# Mutations in a helical minibinder against an S4 domain-containing protein

The binder covered a surface of short helices and loops, rich in arginine and lysine, on an RNA-binding S4 domain-containing protein from Pseudomonadota. All structures and outcomes here came from computational prediction, and real binding may differ.

Target: MTGDRIDKWLWRSRALKTRSLAAAAVSNGRVRLNGARIDAPAKTVRAGDVVTVSLPERVLVWKVLEMGERRGPAAEARLLYEDMSPAVTAPTPREAPSPGARPTKQERRAMNRLLGRDGA

Starting binder, 93 residues: HLEEEKAELKREYDALTQEFVAILDEAEAQGDTVSEELFEEMYDVEDELYDAVDAFEKASKDDKKLKRKLLKEMRKLIKEFRKLIEEYKKRNQ

Here is the predicted structure of the unmutated complex.
């Protein structure tokens, strides 16, 4: 029921490293909400929404699960979303929810130690 | 006048954010896990600073009292952000 700004959610989920980068991603047309491109960083997002983020190396398609209260460690951030990225052509995990479902296999593992750039 | 001051503070914020991102990238490359608490403070300050800038941009053009309050808050947060960045640099010189 409670919604929050999409720029905060993108930052807390670790899709983007800083609030200003998250806001810039939205303003520059790199974010879609439920399939529609948005440009207002304050656009409200709620549990159940599907957020698409175009990044230089990949596209994230994440279903919003929770708003979060802070930008926490990667394991906490993964609880905020369900990875639905269709760009991965391999069969998705069956029904086992996997916060670590991979946008790209090598990139996910190499980047897990990043300080929140990708979160995954 | 108020808008000019806001624009100046926004440029400082943007510059500090570029420094912060560079610090985060360098720390990752070096495997630095010691600075996490400092980074959490930097994340918190950047979050508050963005909210202040956004609130300024959304405030009524006629609500100058709110805009002045937000400019004062931006200056305070920028000063704090800069101090945290300099603290990181001292620890890692």

Initially, binder helix 1 rested on the target's K17–T18 loop, while helix 2 lay across target W11, R19 and S20 and formed salt bridges to nearby basic residues. Every mutation was made in the binder, on the best design so far, called the baseline.

## Trial 1: Y43D and D47T

Y43D with D47T was predicted to diminish binding sharply. In helix 2, Y43 had packed on target W11 and R71, and D47 had touched target W11 and paired with R19. The variant could not be placed reliably, perhaps because threonine gave up that charge pairing or aspartate sat poorly beside tryptophan.

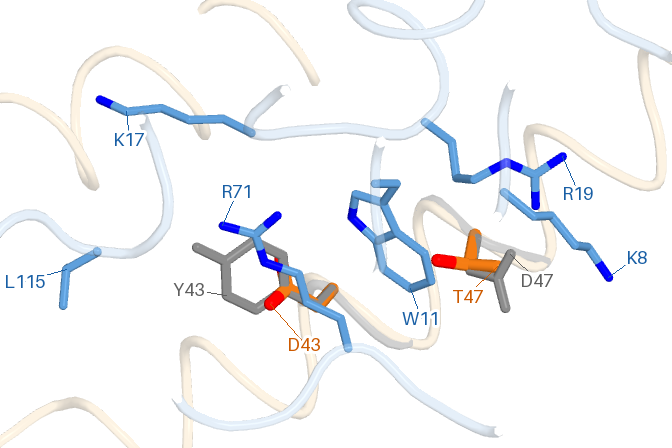
Y43D and D47T overlaid on the baseline pose near target W11, R19 and R71, with old side chains gray, new ones orange and target residues blue. The close-ups each come from a single predicted structure, whose polar contacts are dashed; only those that persist from model to model count as bonds in the text.

## Trial 2: V21D and Y50D

The modelled interface deteriorated severely with V21D and Y50D. V21 in helix 1 had grazed target T18 and L21, while Y50 in helix 2 had covered target R19, S20 and A23. No convincing complex emerged. Even on a basic target, small charged groups probably replaced this packing poorly.

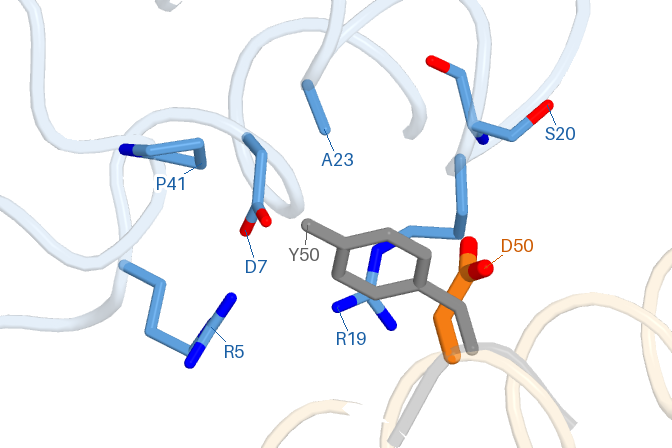
Y50D overlaid on the baseline pose near target R19, S20 and A23.

## Trial 3: Y43N and K83R

With Y43N and K83R, the modelled interface improved. Asparagine kept the tyrosine's packing on target W11 and R71, adding hydrogen bonds to W11 and the K17 backbone. Binder V21 and L24 also settled against target L21 and K17, respectively. Position 83 in helix 3 made no lasting contact either way, so the amide was the likelier contributor, though it was not tested alone. Both mutations entered the baseline.

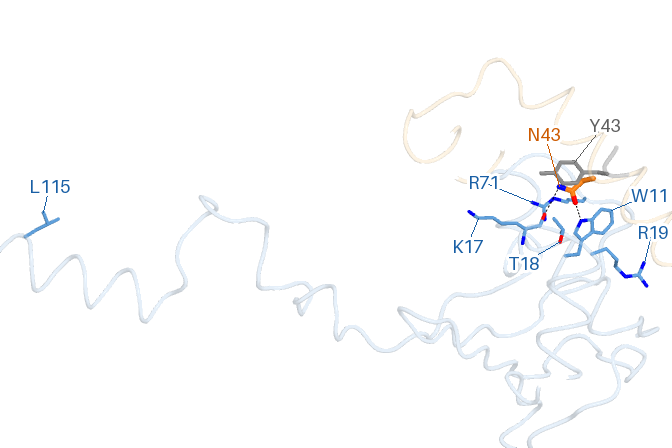
Y43N with target W11, K17 and R71.

## Trial 4: E40S and D47Y

Predicted binding diminished greatly after E40S and D47Y. Binder E40 had packed on target G72, and D47 had lain between target W11 and R19. The variant's position was uncertain. Both mutations removed negative charge facing a basic surface, and tyrosine could not reproduce the salt bridge to R19.

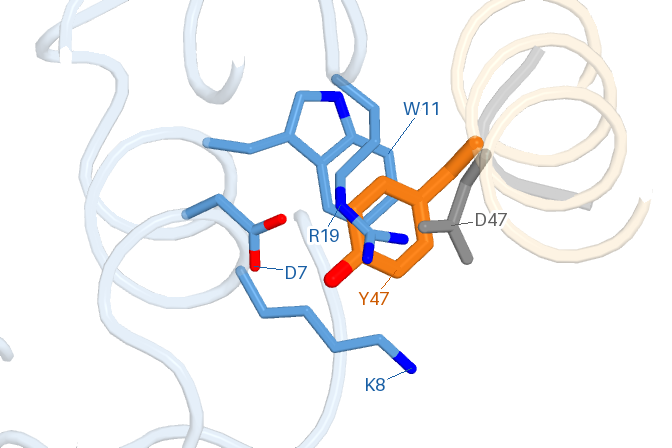
D47Y overlaid on the baseline pose near target K8, W11 and R19.

## Trial 5: D44W and E46H

D44W and E46H made the modelled interface deteriorate substantially. E46 in helix 2 had hydrogen-bonded to the backbone of target R19 and S20 and to the S20 side chain, as suits a carboxylate at the start of a helix. Histidine instead packed on target W11. Position 44 lost its light touch on that tryptophan, and binder E36 lost a salt bridge to target R14.

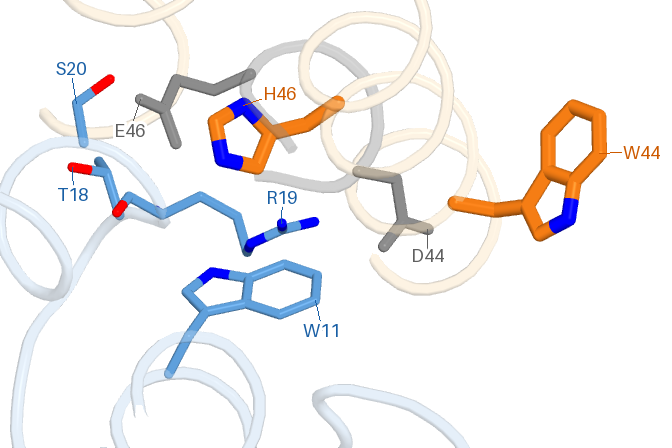
E46H and D44W with target W11, R19 and S20.

## Trial 6: N43K and E46S

The pair N43K and E46S was expected to diminish binding drastically, and its pose was unreliable. Lysine put positive charge where the amide had bonded to target W11 and K17, close to R71. Serine was probably too short to reach the target R19–S20 backbone.

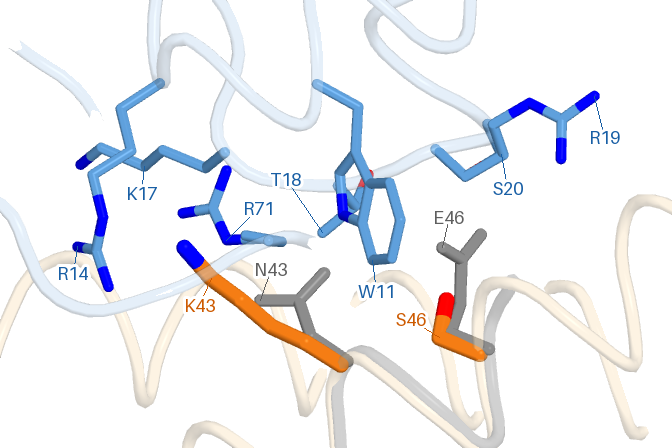
N43K and E46S overlaid on the baseline pose near target W11, K17, R19 and S20.

## Trial 7: Y13N and E46L

Under Y13N and E46L, the modelled interface deteriorated steeply, leaving no well-defined docking. Y13 in helix 1 had only brushed target S20. The likelier cause was leucine, whose side chain could accept none of the glutamate's hydrogen bonds.

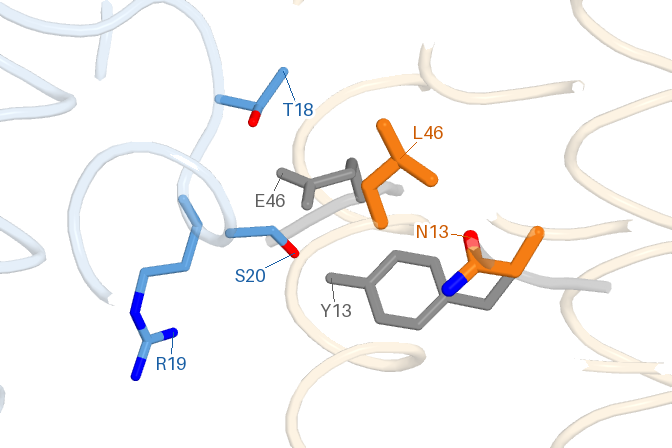
E46L and Y13N with target T18, R19 and S20.

## Trial 8: D14V and Q18L

D14V together with Q18L was predicted to boost binding. Neither polar residue in helix 1 had engaged the target consistently. Valine now packed on target M111 and L115, and leucine on P103, R108 and M111, suggesting that this region rewarded nonpolar side chains. Binder K10, T17 and V21 gained packing on the same target helix, although binder D54 lost its salt bridge to target R5. Both mutations were carried forward.

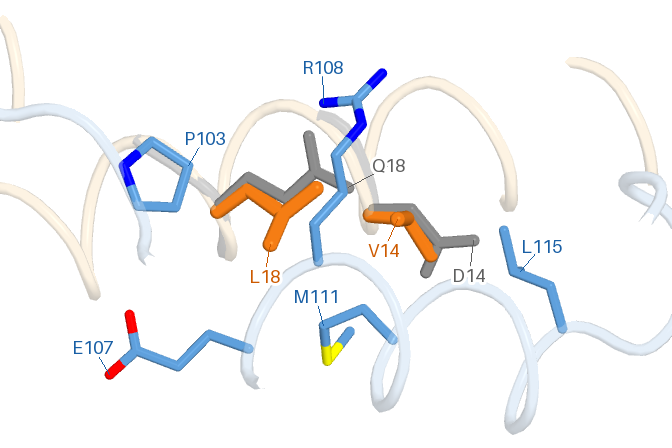
Q18L and D14V with target P103, R108, M111 and L115, the old binder overlaid on the new pose.

## Trial 9: E26D and E46V

Combining E26D with E46V was predicted to diminish binding heavily. Binder E26 had packed on target A101 and bonded to its backbone. No dependable pose remained; aspartate may have fallen short of that loop, while valine offered no polar side chain to target R19 and S20.

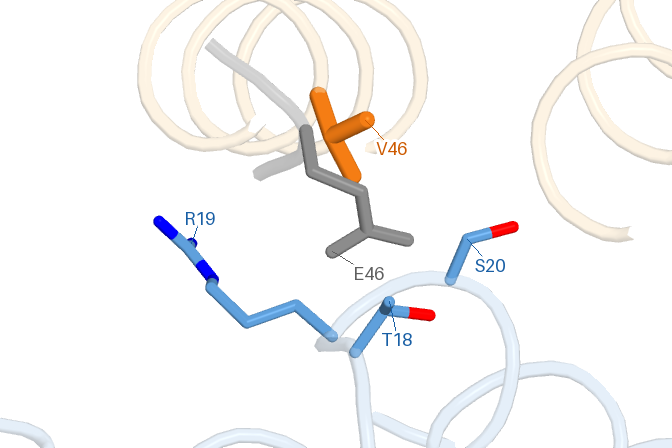
E46V with target T18, R19 and S20.

## Trial 10: L24Q and D51Y

The modelled interface deteriorated with L24Q and D51Y. Binder L24 had packed on target K17, whereas glutamine merely skimmed R71. Tyrosine exchanged D51's salt bridges to target K8 and R19 for glancing contact with R5 and K8. The binder shifted, and its T17 and V21 lost packing, so these anchors may have helped to orient it.

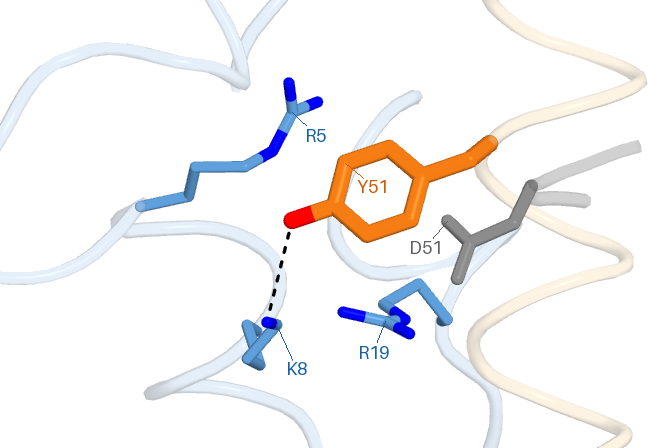
D51Y with target R5, K8 and R19.

## Trial 11: Y13W and E40D

Y13W plus E40D brought a large deterioration in the modelled interface. Tryptophan reached target L115, but binder V14, V21 and A22 lost their packing on target M111, E107 and A101, respectively. Aspartate gave up E40's faint contacts with target R14, G72 and P73. The larger ring may have displaced helix 1.

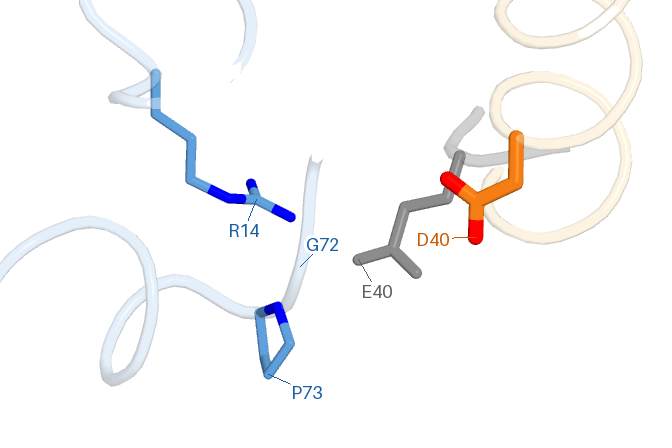
E40D with target R14, G72 and P73.

## Trial 12: L18E and E46Q

Binding was predicted to diminish markedly with L18E and E46Q. Glutamate at 18 abandoned target P103, R108 and M111, and binder V14, V21 and A22 also lost packing. Glutamine at 46 still bonded to target S20 and the R19 backbone, but not the S20 backbone. Losing the leucine plausibly loosened helix 1, despite a new hydrogen bond from binder Y13 to target S20.

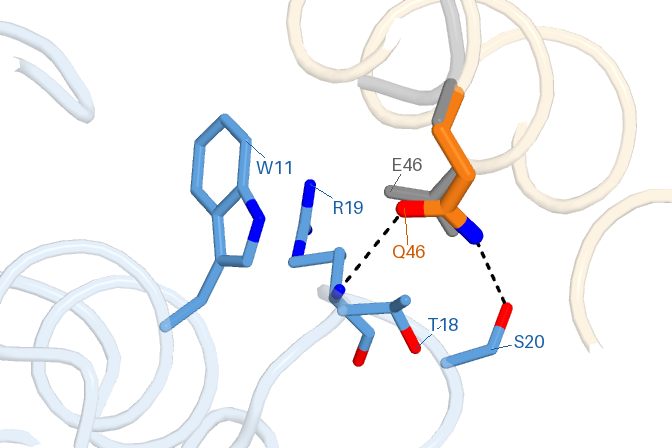
E46Q with target R19 and S20, the old binder overlaid on the new pose.

## Trial 13: V21L and D25N

The modelled interface improved on introducing V21L and D25N in helix 1. The longer leucine retained target L21 and E107 and also reached K17. D25 had paired with target K17 but lay near the like charge of E107. Neutral asparagine hydrogen-bonded to both and to the R102 backbone, presumably relieving the repulsion. Binder K10 gained contact with target L114, and D47 packed on target R19. This pair joined the baseline.

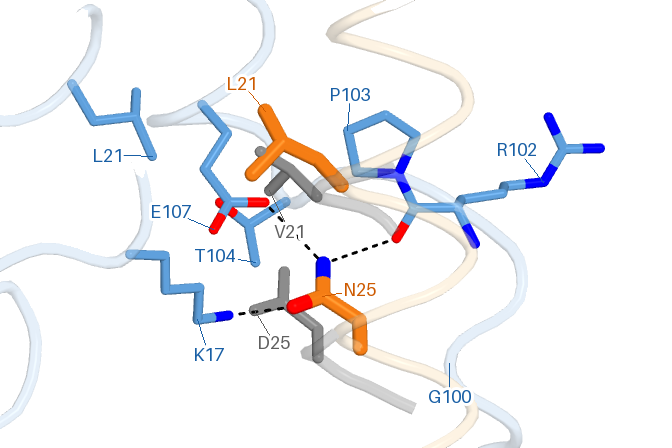
D25N and V21L with target K17, L21, R102 and E107.

## Trial 14: Y13F and E26R

Y13F and E26R were expected to diminish binding. Arginine kept the packing on target A101, but the backbone hydrogen bond to G100 disappeared. Phenylalanine packed on target L115 while binder V14 lost target M111, echoing the tryptophan variant, and binder K10 moved off target L114. Gains elsewhere, including a salt bridge from binder E40 to target R71, apparently did not compensate.

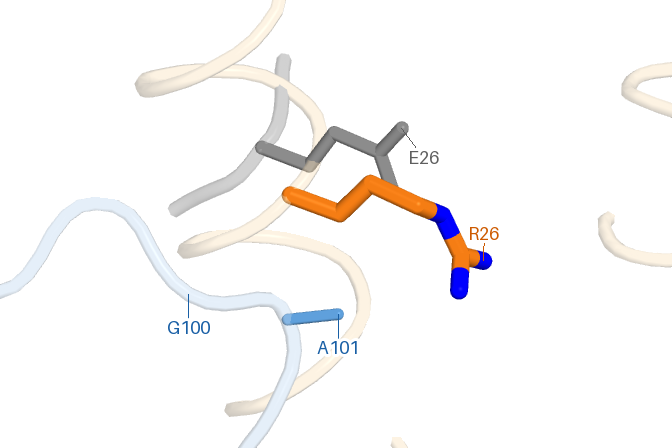
E26R with target G100 and A101.

## Trial 15: N25S and E28L

After N25S and E28L, the modelled interface deteriorated badly and the binder's placement became doubtful. Serine was probably too small to link target K17, R102 and E107 as asparagine had. Leucine could not supply binder E28's salt bridge to target K17.

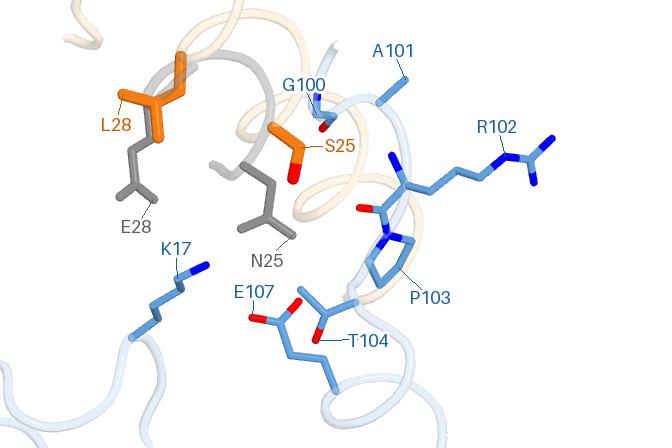
N25S and E28L overlaid on the baseline pose near target K17, R102 and E107.

## Trial 16: K10V and E40W

K10V with E40W was predicted to diminish binding considerably. Binder K10 had stretched along target L114 and L115, bonding to the L114 backbone and pairing with D118; valine scarcely reached the leucines. Tryptophan traded E40's salt bridge to target R14 for marginal contact with R70 and G72. These losses seemingly outweighed the restored pairing of binder D54 with target R5.

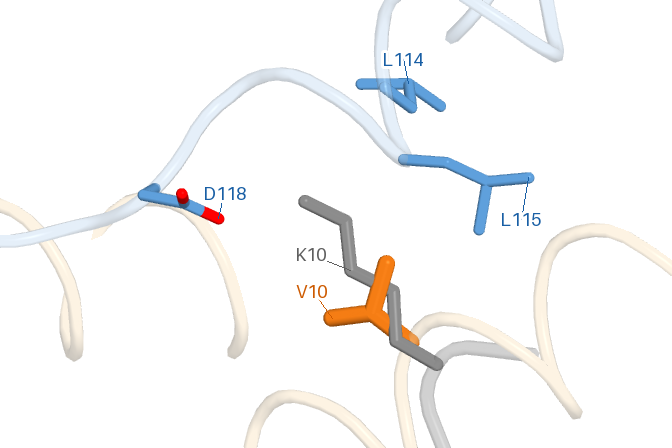
K10V with target L114, L115 and D118.

## Trial 17: K10R and R11W

The modelled interface deteriorated when K10R accompanied R11W. Arginine at 10 kept only the bond to the target L114 backbone, so retaining the charge did not preserve the D118 salt bridge here. Tryptophan at 11 still touched target L115 but lost the original arginine's contacts with D118 and G119. Binder E36 and E40 also parted from target R14, which these local changes did not readily explain.

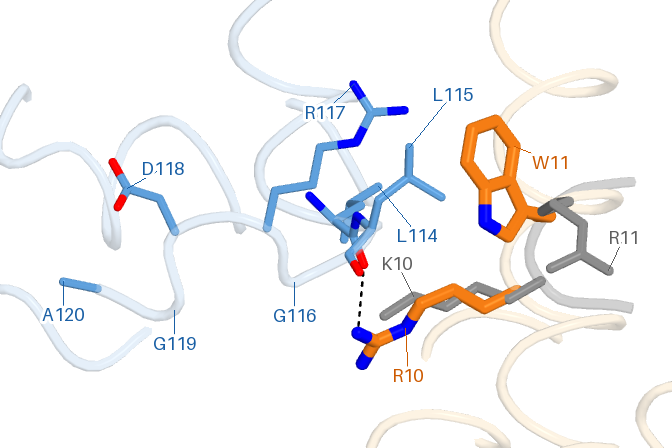
K10R and R11W with target L114, L115, D118 and G119.

## Trial 18: K6W and E46M

K6W and E46M were predicted to diminish binding strongly, and no credible arrangement resulted. Tryptophan removed the charge that had paired binder K6 with target D118. Methionine roughly matched glutamate's length but lacked the carboxylate that had held target R19 and S20.

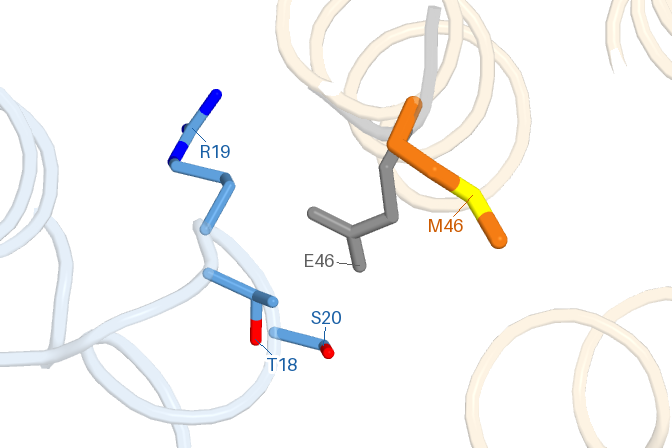
E46M overlaid on the baseline pose near target R19 and S20.

## Final design

The best design came from trial 13 and carried D14V, Q18L, V21L, D25N, Y43N and K83R. Its interface was confidently modelled and greatly improved over the start.

Final sequence: HLEEEKAELKREYVALTLEFLAILNEAEAQGDTVSEELFEEMNDVEDELYDAVDAFEKASKDDKKLKRKLLKEMRKLIKEFRRLIEEYKKRNQ

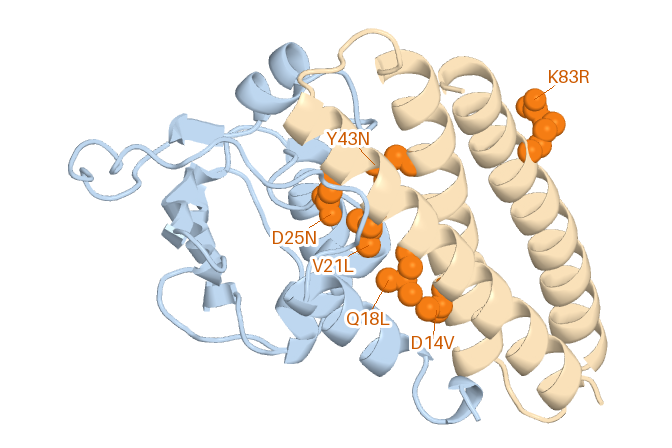
The final complex, with the target pale blue, the binder pale orange and side chains differing from the start as orange spheres.

## What the target wants from a binder

Along binder helix 1, the predictions favored nonpolar side chains at 14, 18 and 21, covering target M111, L115, P103 and L21. They favored a neutral amide at 25 between target K17 and E107, an acid at 28 for K17, and basic residues at 6, 10 and 11 near target D118.

Along helix 2, they favored asparagine at 43 beside target W11, tyrosine at 50 over target R19 to A23, and acids at 36, 40, 47 and 51 facing target R14, K8 and R19. Glutamate at 46, bonding to the target R19–S20 backbone, appeared especially important: every variant replacing it fared far worse.

Because mutations came in pairs, individual contributions remained inferences. The predictions argued against charge at binder positions 18 and 50, tryptophan or phenylalanine at 13, and trading salt bridges for bulky aromatic rings.